The target was the cell division protein SepF from Thermogymnomonas acidicola: MPLFRRRGQEESQREPRRFIDLNDVKVEDEEERPVSYVRVAEVRRTDDLGRVRDLVHSGNIVIVDCTLVSSDEVVLKRIMDEMRIISRDANGDVAGLSKSLFVLTPQGIKIDRNKIRSQV

The starting binder was a 118-residue nanobody: QVQLVESGGGLVQAGGSLRLSCAASGSTSSIFWMGWYRQAPGKQRDFLAVISDDGGAGYADSVKGRFTISRDNAKNTAYLQMNSLKVEDTAVYYCAAYDYERIGEDYWGQGTQVTVSS

Here is the predicted structure of the unmutated complex.
């Protein structure tokens, strides 16, 4: 076991930005706060979710695009089940934007399911 | 909220058939998949079959060819036709429904017992 937390790699606790949205990714002082991104991942099977899990645990929002397997109900169901596990373990959130497009968020960012609707 | 009510379980001899039903009620408009799972005593809950709102279906290898899932959208009801039943099919069978907008919010029925005797 390490003797103490490493300086310079400090951040077993990530601080998500208070007002992060998908279009508002900022570069911060790297020594005080890591840069968080919105990433897009093409996923065809649960093994593809390994890197997605790492990105979400590191404080990033990941959009998961399952379009290439959208007609395979069993594979989609398994991918959704794994995304739920990733979200729970990261203390984040997960929701579908469509039947084959999903968003995973890290700790501190929740998905508001009240859609902002188009007006005239 | 969605409520799921299973029916059709019971005692059947090996080689026999049963049809399970799962009726969904409540706020069902965004439910995409309905599916069936089972759990034998002391074991993990096993996936069996899933059906989408457009009729696309998928099966676990362990039941492919013996079980058929179907759906009546007018009744918000999914069915599991189970043929050639074996003693190892004995379990509590659970219906599930999945809302694609609320992946973390799965809906489950209370389960129905299926017992296959030799």

The site on SepF comprised a helical face from Glu73 to Arg88, strand residues including Asp93 to Gly96, Ser98 and Phe102, and the loop residues Lys99 and Arg113. Numbering is sequential along each chain and follows no antibody scheme. All structures and binding outcomes were computed, not measured.

## Design 1: Y100L, G104D

With the starting nanobody as the baseline, Y100L and G104D in CDR3 raised predicted affinity, and both were kept. Leu100 retained the tyrosine's backbone hydrogen bond to target Gly96 and packed against target Gly96 and Ser98 instead of Ser98 and Lys99. Asp104 approached the like-charged target Asp93, and binder Asp53 lost its salt bridge to target Lys99. These contacts did not readily explain the gain.

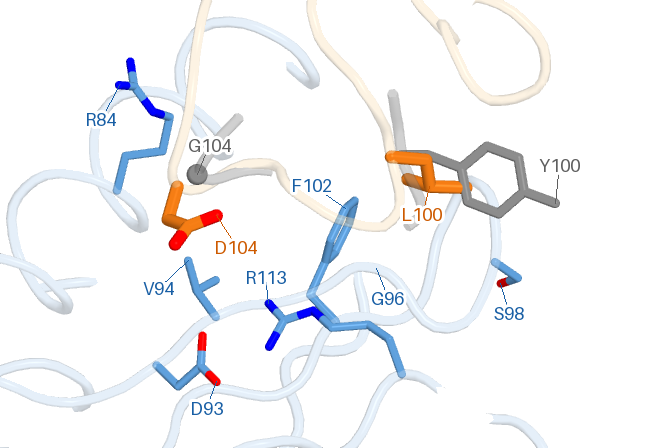
Y100L and G104D near target Asp93, Gly96 and Ser98, with old side chains gray, new ones orange and target residues blue. The close-ups each come from a single predicted structure, whose polar contacts are dashed; some don't hold up in repeat predictions, and the text doesn't count them.

## Design 2: Y59D

With Y59D in CDR2, the binder was predicted to perform like the running best, which stayed unchanged. Tyrosine and aspartate alike only grazed target Val74, suggesting a peripheral position.

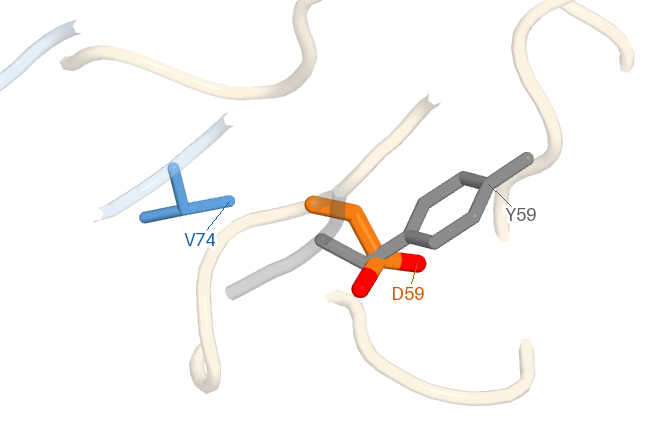
Y59D beside target Val74.

## Design 3: L100Y, R102W

Carrying L100Y and R102W, the binder was predicted to bind more loosely, and neither was kept. Leu100 had lain along the target strand, and Arg102 against target Arg113 despite their like charges. The variant could not be placed reliably, so its contacts were unknown.

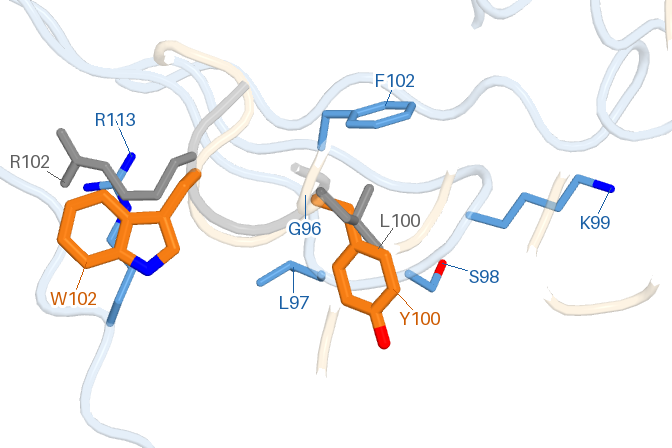
L100Y and R102W with target Gly96, Ser98 and Arg113.

## Design 4: E101L

Once E101L was made in CDR3, the modelled interaction was strengthened, giving a new running best. Leucine gave up the glutamate's salt bridge to target Lys115 but kept the backbone hydrogen bond to target Arg113. The bridge may have been worth little, as exposed ion pairs often are, although no new contact explained the gain.

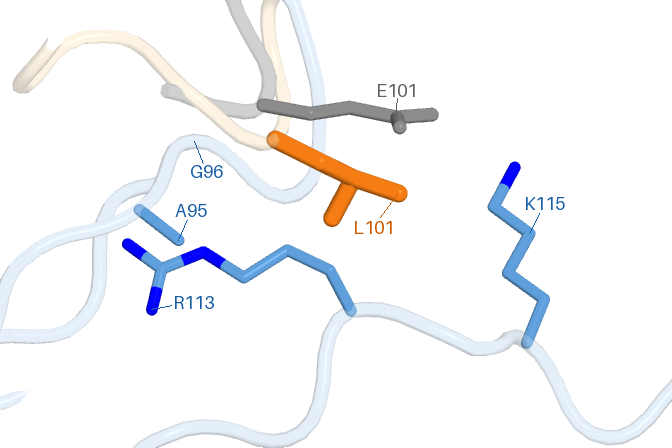
E101L with target Arg113 and Lys115.

## Design 5: L100Y

Relative to the running best, L100Y sharply lowered predicted affinity and was discarded. Leucine's contacts with target Gly96 and Ser98 gave way to an uncertain binding mode. Tyrosine had fitted here in the starting design, so its cost probably depended on the altered loop around it.

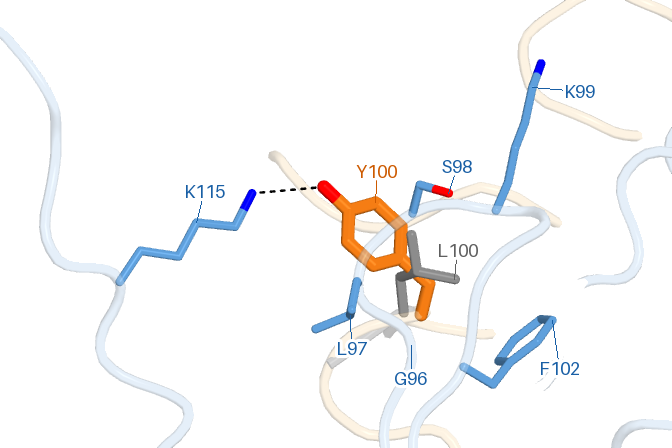
L100Y beside target Gly96 to Lys99.

## Design 6: W33M, D54Q, L100W

When W33M, D54Q and L100W were assessed together, the binder was predicted to outperform the running best, and all three were carried forward. In CDR1, Trp33 had hydrogen-bonded to target Glu73 and touched Leu76 and Met80; the flexible methionine lay against Glu73, Leu76 and Lys77 of that helix, while binder Phe32 gained contact with target Leu76 and Met80.

In CDR2, Gln54 made no lasting contact, shedding both a repulsion from target Glu73 and a salt bridge to target Lys99. Trp100 kept the backbone bond and covered target Gly96 to Lys99. This design alone could not apportion the credit.

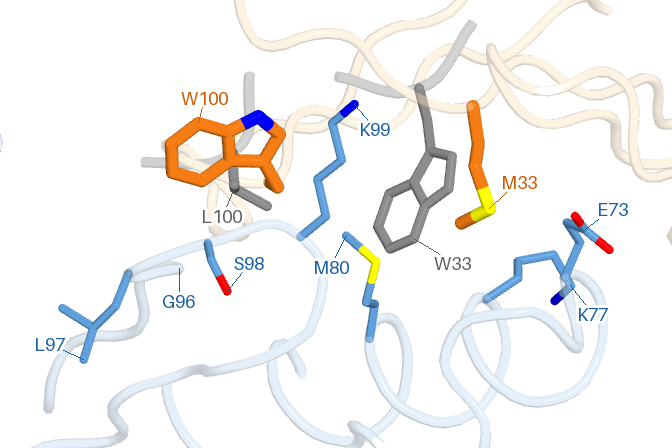
L100W and W33M with target Glu73, Lys77, Met80 and Gly96 to Lys99.

## Design 7: D53E, G58M, W100S

The variant with D53E, G58M and W100S was expected to bind far more loosely and was set aside. Previously, Asp53 had paired with target Lys99, Gly58 had skimmed target Val74, and Trp100 had covered the strand. No dependable complex emerged, so lost packing at the small serine was only one possible cause.

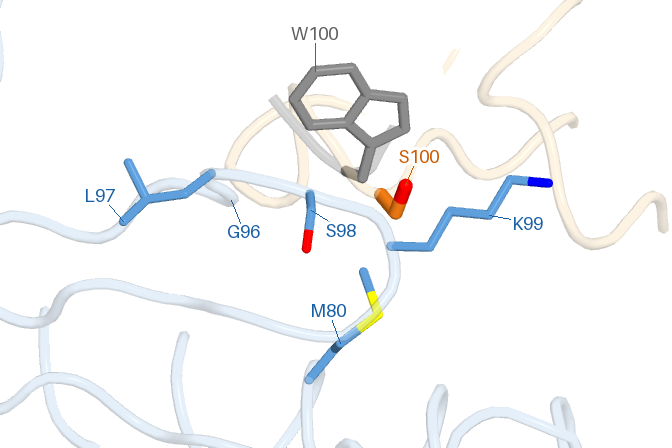
W100S with target Met80 and Gly96 to Lys99.

## Design 8: M33W

Once M33W was made, the predicted interaction was severely undermined, and methionine stayed. It had fitted against target Glu73, Leu76 and Lys77, whereas the revertant had no trustworthy placement. This isolated change suggested that Met33 had contributed to the gain in design 6.

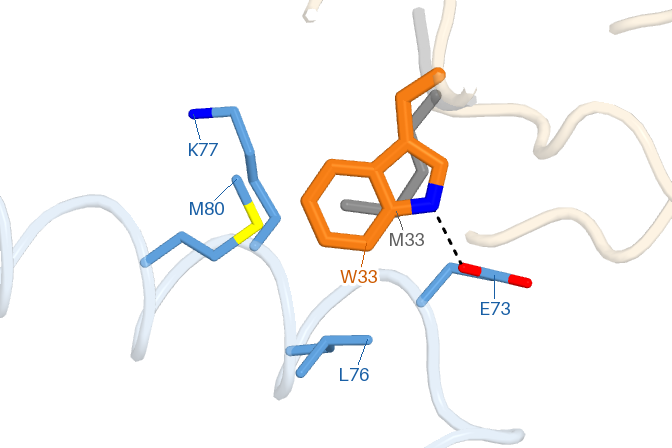
M33W with target Glu73, Leu76, Lys77 and Met80.

## Design 9: G58N, R102G

Against the running best, G58N and R102G greatly lowered computed affinity and were dropped. One added a side chain near target Val74; the other removed one that had rested on target Arg113. Crowding or a more flexible CDR3 might have been responsible, but the model was too uncertain to tell.

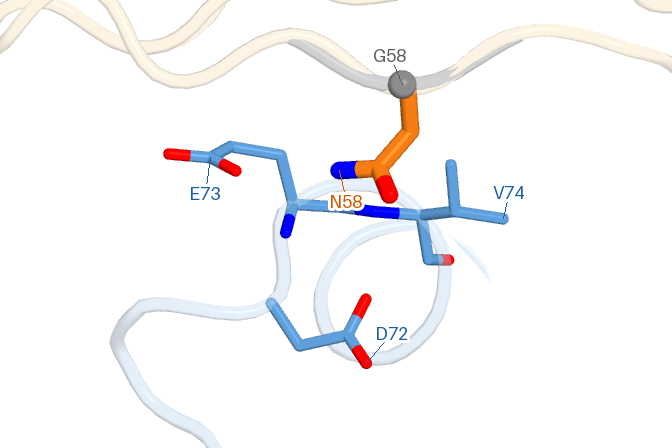
G58N, laid onto the earlier design's pose, near target Asp72, Glu73 and Val74.

## Design 10: D99N, I103Y, D104Y

With D99N, I103Y and D104Y in CDR3, the binder was predicted to fall far short of the running best, which was retained. Asp99 had scarcely reached target Met80, but Ile103 had nestled among target Met80, Val94, Ala95 and Phe102, and Asp104 had paired with target Arg113. The tyrosines plausibly overfilled that hydrophobic patch and removed the ion pair, though no reliable structure showed this.

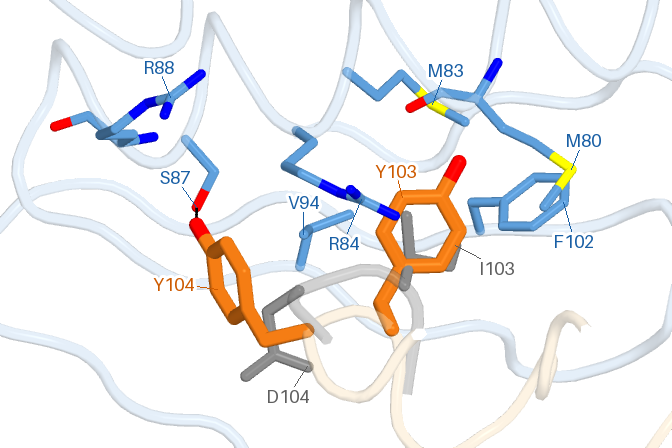
I103Y and D104Y with target Met80, Arg84, Val94 and Phe102.

## Design 11: D53Q, W100N

After D53Q and W100N, the binder was predicted to hold the target much more loosely, and both were rejected. Neutral Gln53 lost the salt bridge to target Lys99. Asn100 kept the backbone bond to target Gly96 and added a hydrogen bond to the target Ser98 backbone, but its packing shrank to Gly96 alone. The extra polar bond apparently could not offset the combined losses.

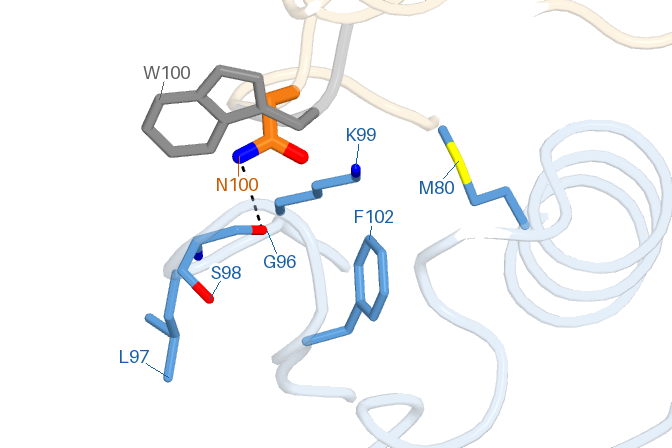
W100N with target Gly96 to Lys99 and Phe102.

## Design 12: W100L, I103L

Once W100L and I103L were made, the computed interaction was strengthened, and this became the running best. Leu100 covered less of the strand than tryptophan but preserved the backbone bond. Leu103 met the same hydrophobic partners as isoleucine. Elsewhere, binder Tyr98 gained packing against target Met80 and Asp81 and a hydrogen bond to the latter, so the pair may have helped CDR3 settle against the helix.

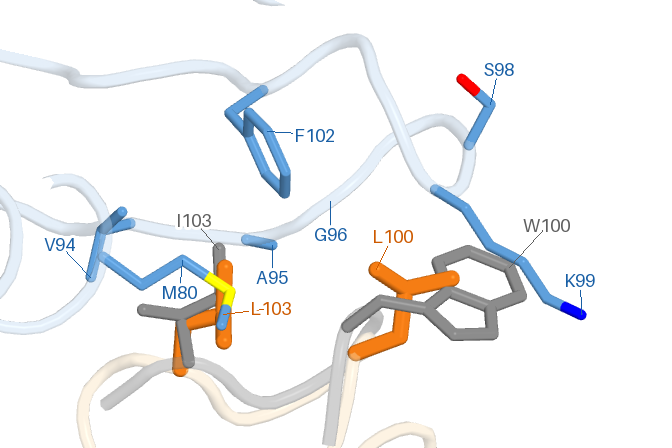
I103L and W100L with target Met80, Val94, Gly96 and Phe102.

## Design 13: D53Y, L103G

Compared with the running best, D53Y and L103G lowered predicted affinity steeply and were not retained. Tyr53 merely brushed target Lys99, where aspartate had formed a salt bridge. Gly103 kept the backbone hydrogen bond to target Arg84 but lost all packing against target Met80, Val94, Ala95 and Phe102. Either loss could have mattered.

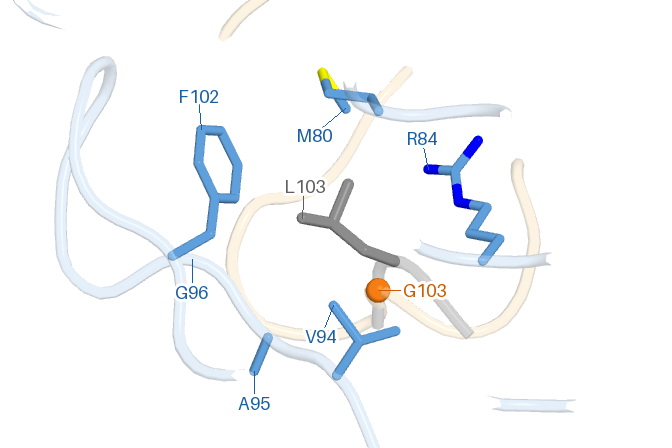
L103G with target Met80, Arg84, Val94, Ala95 and Phe102.

## Design 14: D53P, G58K, L103K

Assessed with D53P, G58K and L103K, the binder was predicted to underperform by a wide margin, leaving the running best in place. Proline removed the charge facing target Lys99, Lys58 added bulk near target Glu73 and Val74, and Lys103 put a charge where leucine had met nonpolar residues. Burying it would probably be costly, but the complex could not be modelled with confidence.

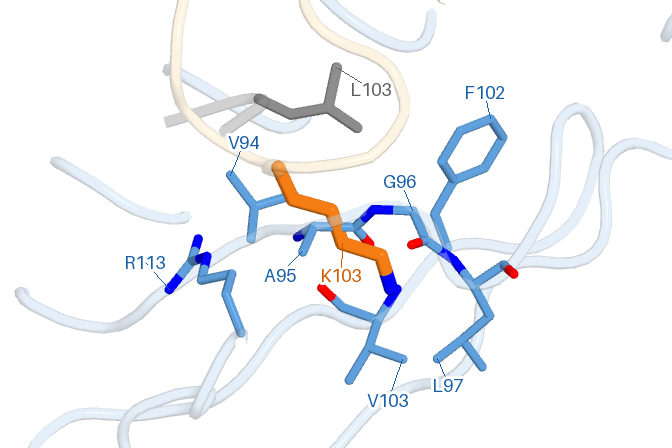
L103K, laid onto the earlier design's pose, near target Val94, Ala95 and Phe102.

## Design 15: M33W

With M33W in this newer background, the binder was expected to bind far more loosely, so Met33 remained. Tryptophan hydrogen-bonded to target Glu73 and still touched target Leu76 and Met80. However, binder Phe32, Phe47 and Val50 lost contact with target Met80, Lys77 and Val74, respectively, suggesting that the rigid ring held its neighbours off the helix.

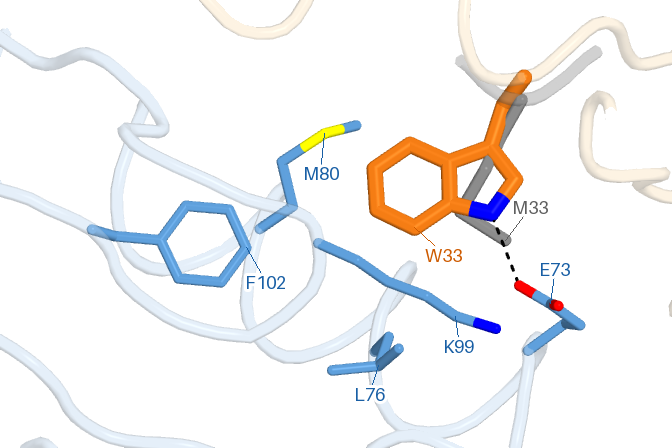
M33W with target Glu73, Leu76 and Met80.

## Design 16: S52G, Y98S, R102P

Once S52G, Y98S and R102P were made, the modelled interaction was greatly weakened, and none was kept. Gly52 largely lost serine's contact with target Glu73. Ser98 hydrogen-bonded to target Arg84 but surrendered tyrosine's contacts with target Lys77, Met80 and Asp81. Pro102 still touched target Arg113, yet binder Leu101 lost its backbone bond to that residue, perhaps because proline reshaped the loop.

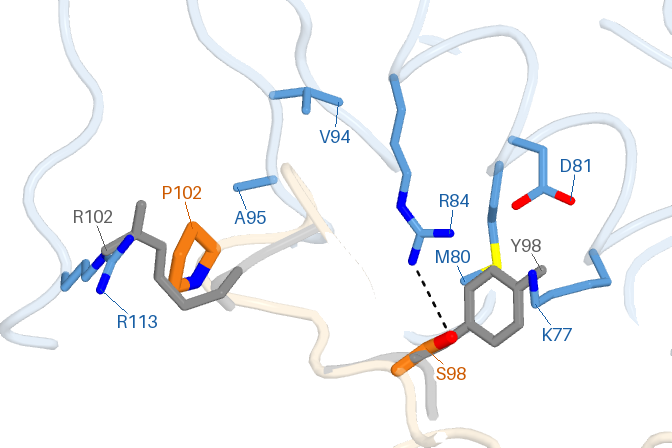
Y98S and R102P with target Lys77, Asp81, Arg84 and Arg113.

## Design 17: F32T, D53E, Y98V

With the running best as the baseline, F32T, D53E and Y98V lowered predicted affinity and were discarded. Thr32 hardly reached target Met80 and Lys99, where phenylalanine had packed, and Val98 retained only target Lys77. Glu53 lost the salt bridge despite keeping its charge, suggesting that side-chain length mattered.

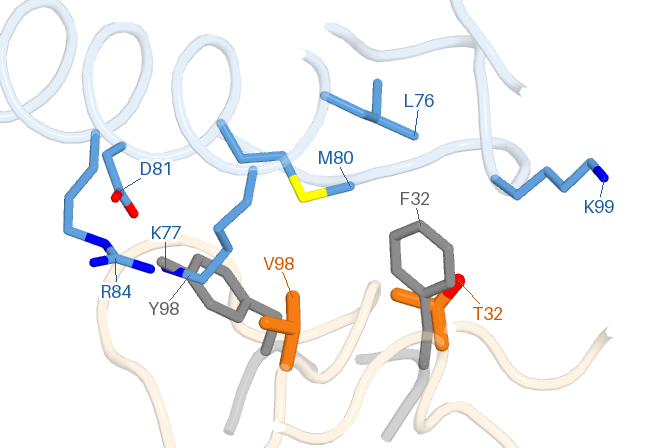
Y98V and F32T with target Lys77, Met80, Asp81 and Lys99.

## Design 18: M33W, E105K

With M33W and E105K, the binder was predicted to perform far below the running best, and neither was adopted. In CDR3, Lys105 kept glutamate's backbone bond to target Arg84. Trp33 regained its hydrogen bond to target Glu73, while binder Phe32 and Val50 again lost helix contacts. Tryptophan alone had been damaging, so the lysine's effect remained unresolved.

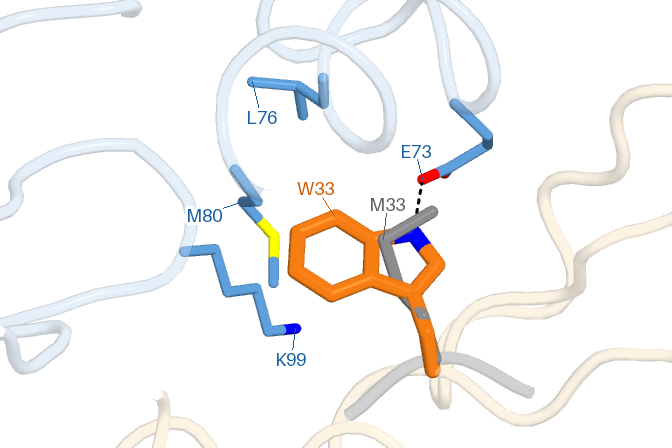
M33W with target Glu73, Leu76, Met80 and Lys99.

## The resulting interface

The best overall was design 12, with predicted binding far stronger than at the start: QVQLVESGGGLVQAGGSLRLSCAASGSTSSIFMMGWYRQAPGKQRDFLAVISDQGGAGYADSVKGRFTISRDNAKNTAYLQMNSLKVEDTAVYYCAAYDLLRLDEDYWGQGTQVTVSS

It carried W33M, D54Q, Y100L, E101L, I103L and G104D.

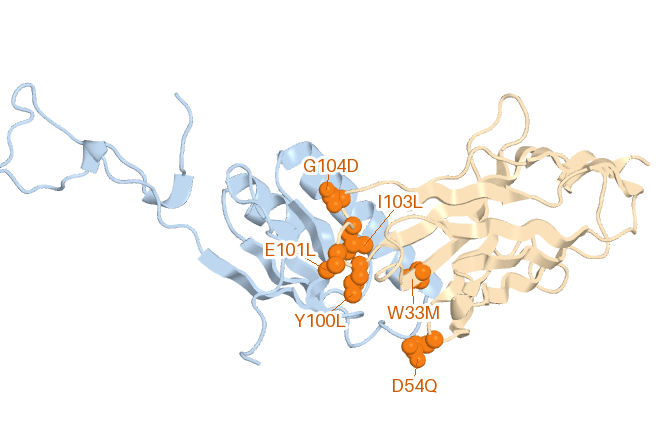
The final complex, with the target pale blue, the binder pale orange and side chains differing from the start as orange spheres.

The predictions favored a CDR3 that joined the target strand through the backbone of residue 100 and seated an aliphatic side chain at 103 among target Met80, Val94, Ala95 and Phe102. Leucine suited binder positions 100, 101 and 103, although tryptophan was also accommodated at 100. Against the helix, they favored flexible Met33, accompanied by aromatic Phe32 and Tyr98. Binder aspartates met the target's basic rim: Asp53 with Lys99, Asp104 with Arg113, and Asp106 with Arg84 and Arg88.

The clearest substitutions to avoid, each tested alone, were returns to tryptophan at 33 and tyrosine at 100. Less certainly, because they came in combinations, the predictions disfavored small polar residues at 100, glycine, lysine or tyrosine at 103, smaller residues at 32 or 98, and replacement of Asp53, Gly58 or Arg102.